Interviewer: The target is quinol monooxygenase YgiN: MIKVVAHNFVRDGCLSEFLAVVKTLVEETNSLDPGCLSYAMYQDLSDPLRVTCIEEWASEETMNSHLKSAHFRKSVEDLLPYCAKPTEASLYKKLF

The starting nanobody, numbered sequentially along its chain, is: QVQLQESGGGLVQPGGSLRLSCAASGSISDYLLLGWYRQPPGKQREWVATISLLGVTLYADSVKGRFAISRDNAKNTVYLQMNDLKPEDTAVYYCNADRYFRQSWGQGTQVTVSS

Predicted structure:
């Protein structure tokens, strides 16, 4: 099982547009991607422009299939104009 | 995983221009985001510019309007055109290929802006 924490840095004034794209990404990921155990978007309580995806995948293989998917690749293209800088992601193995 | 090699750095006077190149040993069309980062003397590496597979660009505020990122997928090469260079642009510049969770980095090329 792989846990992903992906921090997004939304450009000031672009939150609504950003959220519209990621809402579709979350819906498509949960419906289309085998091995997606959890995939949800969270807003930082102190910084409304910091939006974090917290994900769980059954394996590295299922996560990699998501990264190659048309819906994920389209979302990367669509989100970029609304970002202040690139996404910063960390991957974790569950220990216990 | 792609190997990246930067070139085109050097010494230039303020107001001058340089063009950095980043040659990849494999296909860059598998990477949705390509970019440039820099590490100024005594500071942490900082993001400069990003280009998507479809050519959508994003720039750090400090370089917007002066720098232009481009990619040539047929040549497996990423470019950074740097115009109106300032002393604060002095840094080692790194090419980056990012597949969201897996990043490839070049060795860096030195850019020095000094009178």
């Amino acid at each position: 099982m792989i846990k992903v924490v992906a921090h997004n840095f939304v450009r000031d004034g672009c939150l609504s547009e950003f959220l519209a794209v990621v809402k579709t990404l979350v819906e498509e990921t949960n419906s289309l991607d085998p091995g997606c155990l959890s995939y949800a978007m969270y807003q930082d309580l102190s910084d409304p422009l910091r939006v974090t995806c917290i994900e769980e995948w059954a394996s590295e293989e299922t996560m990699n299939s998501h990264l190659k998917s048309a819906h994920f690749r389209k979302s990367v293209e669509d989100l970029l104009p609304y970002c202040a800088k690139p996404t910063e992601a960390s991957l974790y193995k569950k220990l216990f | 995983q792609v190997q990246l090699q930067e070139s085109g750095g050097g010494l230039v006077q303020p107001g001058g221009s340089l063009r950095l190149s980043c040659a990849a040993s494999g296909s860059i069309s598998d990477y949705l985001l390509l970019g440039w980062y820099r590490q100024p003397p005594g500071k942490q590496r900082e993001w400069v510019a990003t280009i998507s597979l479809l050519g959508v660009t994003l720039y750090a505020d400090s370089v917007k309007g002066r720098f232009a990122i481009s990619r040539d997928n047929a040549k497996n090469t990423v470019y950074l055109q740097m115009n109106d260079l300032k002393p604060e642009d002095t840094a080692v510049y790194y090419c980056n290929a990012d597949r969201y969770f897996r990043q490839s980095w070049g060795q860096g090329t030195q850019v020095t802006v000094s009178s």

Designer: All structures and outcomes here are computed predictions, not measurements.

Interviewer: The first candidate is R102->S in the binder's CDR3. The arginine forms a salt bridge with target E60 and a hydrogen bond with N64. What happens?

Designer: Predicted affinity is about the same, so the starting design stays. Serine makes no lasting target contact, which suggests that arginine's polar links bring little net benefit.

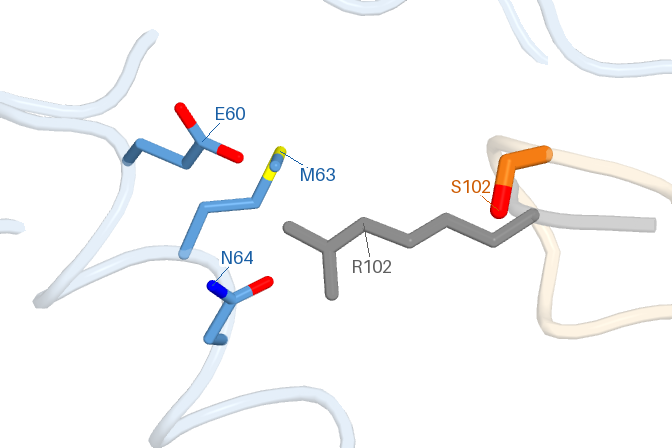
R102->S near target E60, M63 and N64, with the old side chain gray, the new one orange and target residues blue. These views use one predicted model apiece and draw its polar contacts as dashes; a bond that most other predictions lack is treated as absent in the text.

Interviewer: What about Y100->G? This CDR3 tyrosine hydrogen-bonds to target E55 and rests against L67, F72 and T87.

Designer: The calculation is indifferent, and the edit is not kept. Glycine only grazes target L67. The contacts don't explain why losing the ring costs so little.

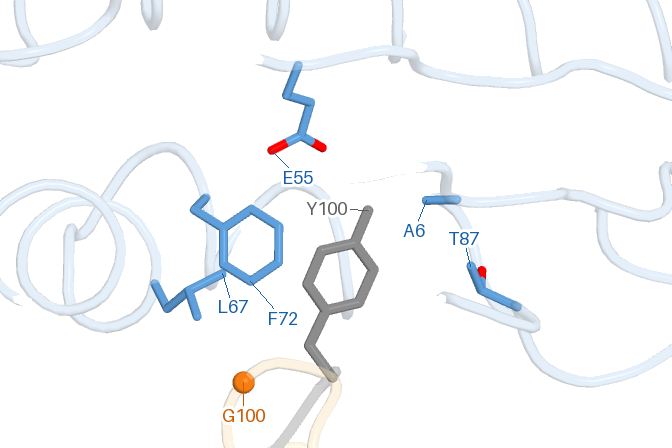
Y100->G with target E55, L67, F72 and T87.

Interviewer: In CDR1, L32 lies against target R73 and V76. How does L32->Y fare?

Designer: It is a comparable predicted binder, so leucine stays. Tyrosine just brushes target L67, while binder Y100 and F101 rearrange their contacts, perhaps compensating.

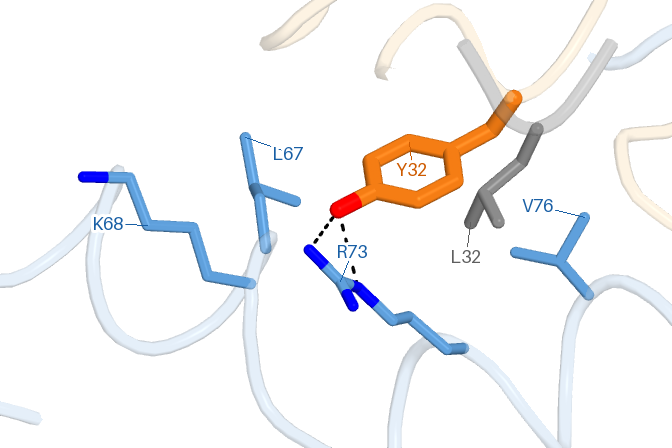
L32->Y with target L67, R73 and V76.

Interviewer: Next come L53->R and L58->F in CDR2. The backbone of L53 hydrogen-bonds to target E77, and L58 meets target L80, C83 and K85.

Designer: The pair is disfavored by the calculation and dropped. Binder R53 loses the backbone bond and sits against target R73, while F58 touches target L80, K85 and P86. Repulsion between the arginines may contribute, but neither edit is tested alone.

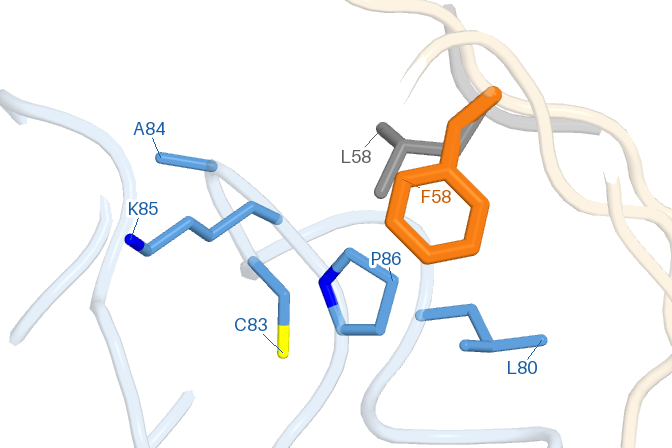
L58->F with target L80, C83, K85 and P86.

Interviewer: Back at binder R102, with its links to target E60 and N64, what does R102->F do?

Designer: It leaves predicted affinity essentially unchanged and is not adopted. The ring settles against target M63 and L91, apparently trading polar contacts for hydrophobic ones of similar worth.

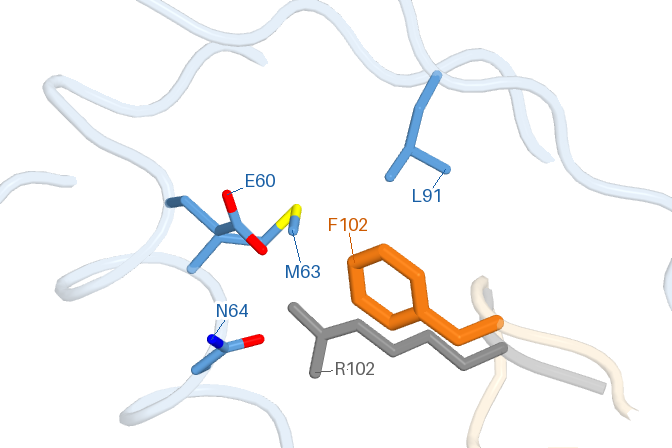
R102->F with target E60, M63, N64 and L91.

Interviewer: And Y100->K with F101->L? Binder Y100 touches target E55, L67, F72 and T87, while F101 covers target V4, M63, L67, A89 and L91.

Designer: That is a poorer predicted binder, so neither is kept. Lysine retains only target L67, and leucine skims the hydrophobic patch. Since glycine is tolerated at 100, losing tyrosine alone is an unlikely cause. The added charge or the loosening of both positions could be responsible.

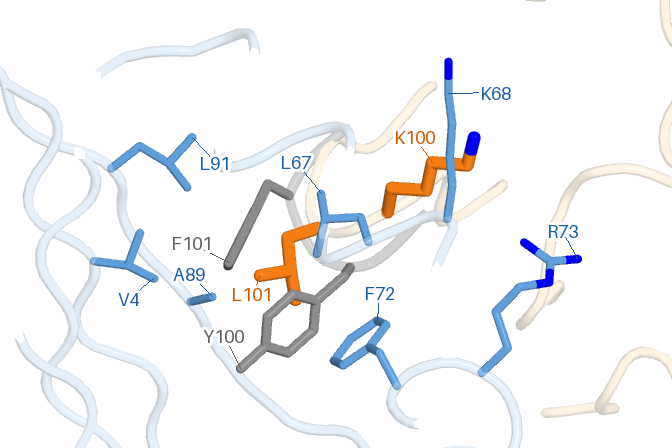
Y100->K and F101->L with target V4, L67, F72, A89 and L91.

Interviewer: Another candidate combines S52->K and Y100->V. In CDR2, S52 hydrogen-bonds to target E77, while Y100 bonds to target E55 amid its packing contacts.

Designer: Predicted affinity is far lower, and both are discarded. The nanobody adopts a different pose, with lysine salt-bridged to target E77 and valine against target L67. Lysine may be too long for serine's place despite the complementary charge, though valine could share the blame.

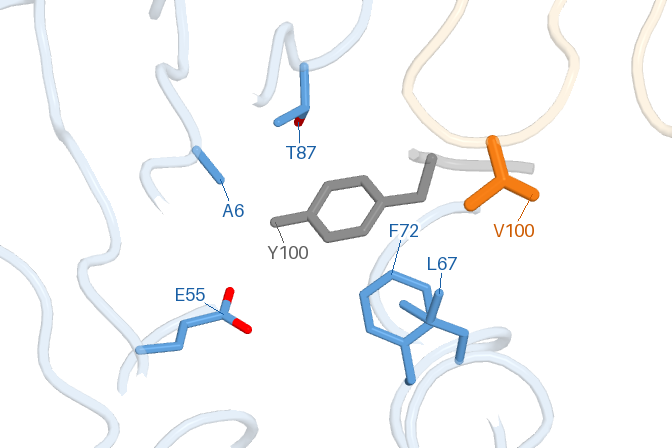
Y100->V with target E55, L67, F72 and T87.

Interviewer: What of L32->M with S52->I? The leucine contacts target R73 and V76, and the serine bonds to target E77.

Designer: The calculation strongly disfavors them, so the starting design stands. Methionine touches target F72, R73 and V76, and isoleucine meets target E77 and L80. However, binder L33 loses target V76 and L80, and binder L53 loses its backbone bond. Bulk at 52 plausibly displaces those neighbors, although the pair doesn't isolate it.

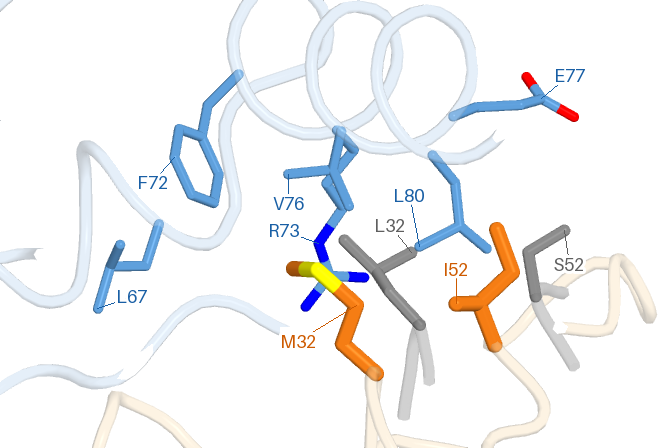
L32->M and S52->I with target F72, R73, V76, E77 and L80.

Interviewer: How about S52->L alone, again replacing the hydroxyl that bonds to target E77?

Designer: It is a much poorer predicted binder and is rejected. Leucine reaches target V76, E77 and L80, but the pose shifts. Binder L33 loses target V76 and L80, and binder L32 loses target R73. This single edit suggests that position 52 has little room, so a larger residue gains contacts at its neighbors' expense.

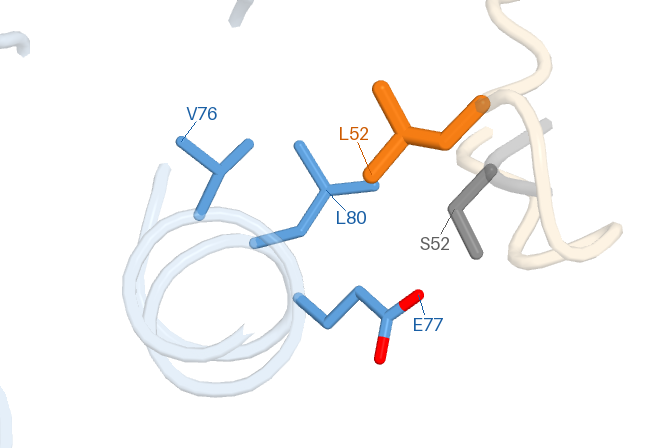
S52->L with target V76, E77 and L80.

Interviewer: Now take S52->A and Y100->S, whose original side chains hydrogen-bond to target E77 and E55, respectively.

Designer: Together they are computed to be neutral and are not carried forward. Alanine lightly touches target E77 and L80, and serine bonds to target N64. Binder L33 again loses packing, but binder D30 gains a salt bridge and backbone bond to target R73. Small size may matter more at 52 than the hydroxyl, though those gains could mask a cost.

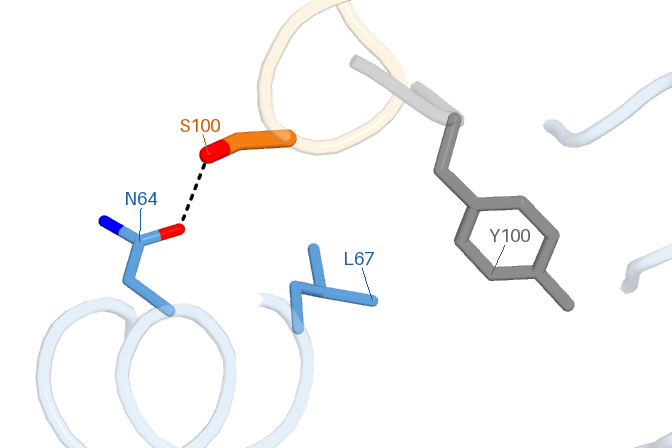
Y100->S with target N64 and L67, the old binder overlaid on the new pose.

Interviewer: What happens with F101->V? The binder's ring lies across target V4, M63, L67, A89 and L91.

Designer: Predicted affinity is higher, making this the best design so far. Valine rests on target M63, and binder Y100 gains target A89. The reduced contact at 101 doesn't explain the gain, but a compact, beta-branched residue may help the loop seat itself.

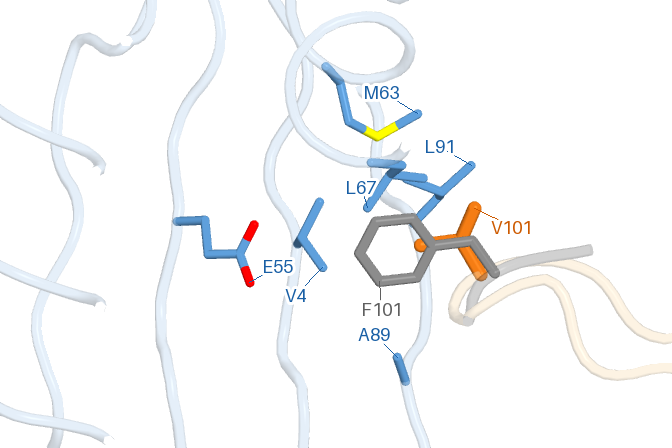
F101->V with target V4, M63, L67, A89 and L91.

Interviewer: On that design come L53->V and R102->Y. Binder L53 has its backbone bond to target E77, while R102 now lacks a stable target partner.

Designer: The pair is favored by the calculation and joins V101 in the best design so far. Binder V53 keeps the backbone bond. Tyrosine hydrogen-bonds to target E60 and N64 and lies against M63, N64 and L91, while binder V101 gains target A89 and S90. Tyrosine seems to unite the polar links of arginine with the packing of phenylalanine, but its contribution cannot be separated from that of V53.

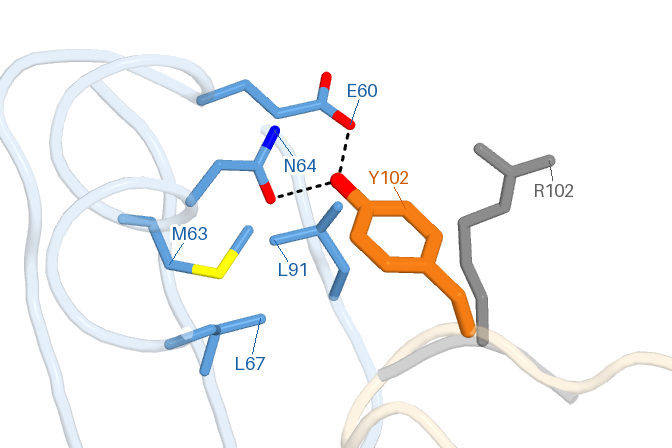
R102->Y with target E60, M63, N64 and L91.

Interviewer: Next are S29->N and Y102->G. In CDR1, the S29 backbone now bonds to target R73, and Y102 engages target E60, M63, N64 and L91.

Designer: This is computed to be unfavorable, so both are dropped. Asparagine scarcely reaches target R73, and glycine has no persistent contact. Binder D30 and Y31 also lose their backbone bonds to R73. The cost could arise in either loop or both.

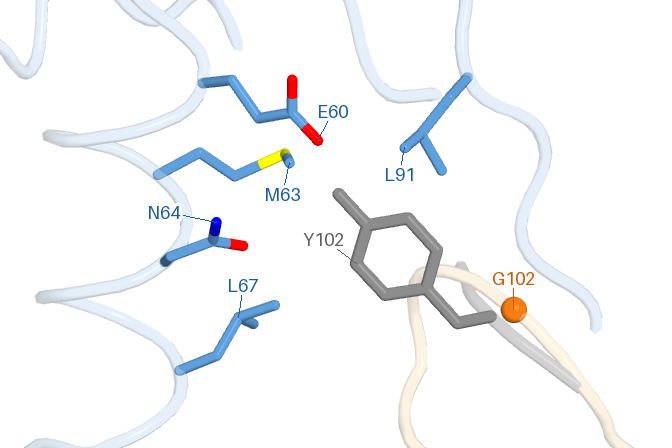
Y102->G with target E60, M63, N64 and L91.

Interviewer: What about D30->N with L54->V? The D30 backbone bonds to target R73, while L54 leans on target E77 and bonds to it through the backbone.

Designer: Predicted affinity hardly moves, and neither is retained. Asparagine brushes target K68 and R73, and valine touches target E77 without the bond. These two backbone bonds appear dispensable here.

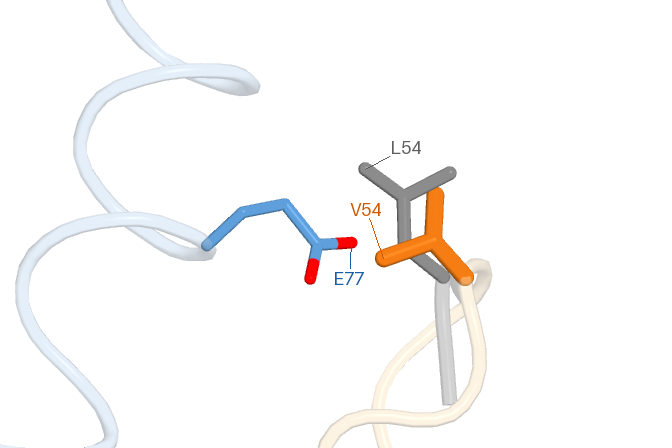
L54->V with target E77.

Interviewer: In CDR3, D98 only grazes target T87. How does D98->F do?

Designer: It is an equivalent predicted binder, so aspartate stays. The ring rests on target T87, and binder Y102 gains target L67. The extra packing may be too peripheral to matter.

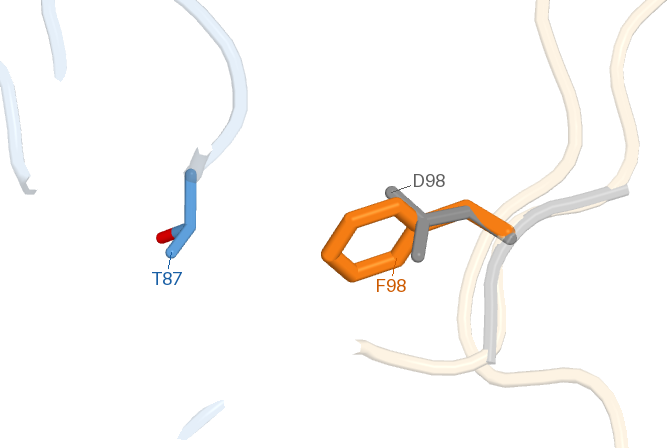
D98->F with target T87.

Interviewer: And V53->E, where the binder's backbone bonds to target E77?

Designer: The calculation shows no clear preference, and valine remains. Glutamate keeps that bond and forms a salt bridge with target R73, but it also sits near the negative E77. Attraction and repulsion may cancel.

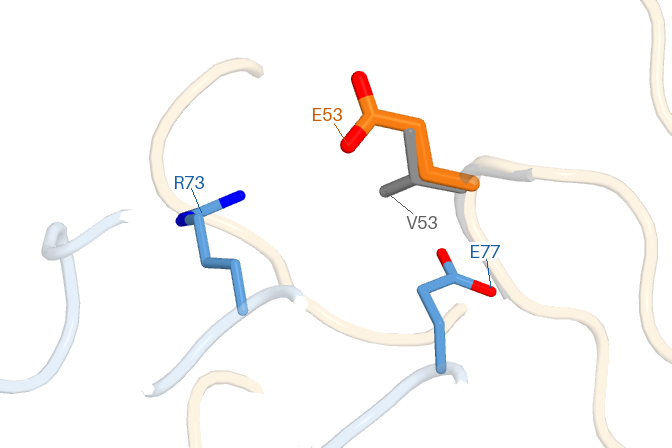
V53->E with target R73 and E77.

Interviewer: Consider Y31->S with L32->I. The Y31 backbone bonds to target R73, and L32 now contacts target F72, R73 and V76.

Designer: Predicted affinity is similar, so the best design so far stands. Serine makes only faint contact with target R73, and isoleucine keeps target F72 and V76. Preserving that hydrophobic contact may be enough.

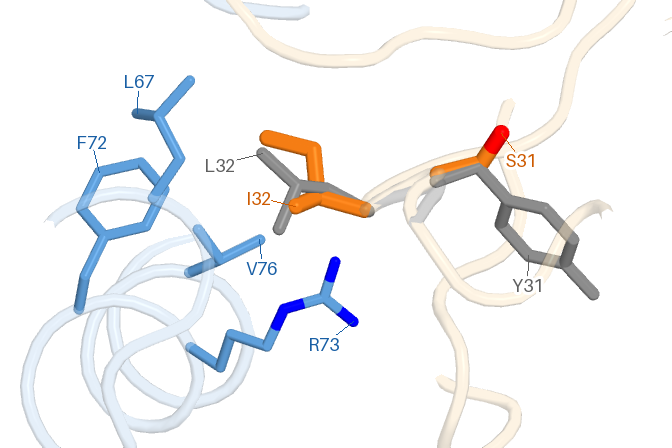
Y31->S and L32->I with target F72, R73 and V76.

Interviewer: What does Y100->H do? The binder's tyrosine now touches target A6, L67, F72 and A89, and both packs against and hydrogen-bonds to E55.

Designer: It is computed to be roughly neutral, and tyrosine stays. Histidine keeps target L67, F72 and A89 without the E55 bond, again suggesting that this bond adds little.

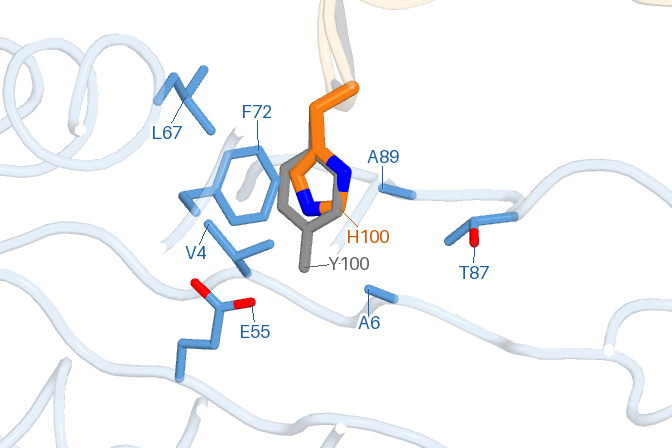
Y100->H with target A6, E55, L67, F72 and A89.

Interviewer: Which design is best overall?

Designer: The one carrying L53->V, F101->V and R102->Y. Its predicted affinity is far higher than the starting design's, and its interface is modelled with confidence: QVQLQESGGGLVQPGGSLRLSCAASGSISDYLLLGWYRQPPGKQREWVATISVLGVTLYADSVKGRFAISRDNAKNTVYLQMNDLKPEDTAVYYCNADRYVYQSWGQGTQVTVSS

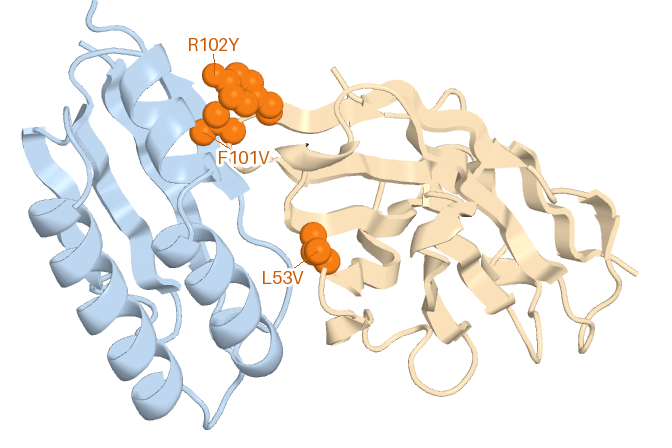
The whole final complex, with the target pale blue, the binder pale orange and side chains that differ from the start as orange spheres.

Interviewer: So what does this target want from a binder?

Designer: In CDR3, the predictions favor a compact valine at 101, which ends up against target V4, M63, A89, S90 and L91. It is the only gain traced to a single edit. Tyrosine at 102, favored together with V53, offers a ring for target M63 and L91 and hydrogen bonds for E60 and N64. Position 100 is more tolerant than its contacts suggest, accepting glycine or histidine.

The other loops hold the target helix bearing R73 and E77. Backbone groups of binder 29 to 31 bond to R73, while binder S52 and the backbone of 53 and 54 bond to E77. Hydrophobic side chains at binder 32, 33, 47, 56 and 58 cover the target surface from F72 and V76 through L80 to P86.

Above all, the predictions favor keeping binder 52 small, since every candidate with lysine, isoleucine or leucine there is strongly disfavored. They also argue against the pairs L53->R with L58->F, Y100->K with F101->L, and S29->N with Y102->G. Charge at binder 53, near both target R73 and E77, brings no predicted advantage.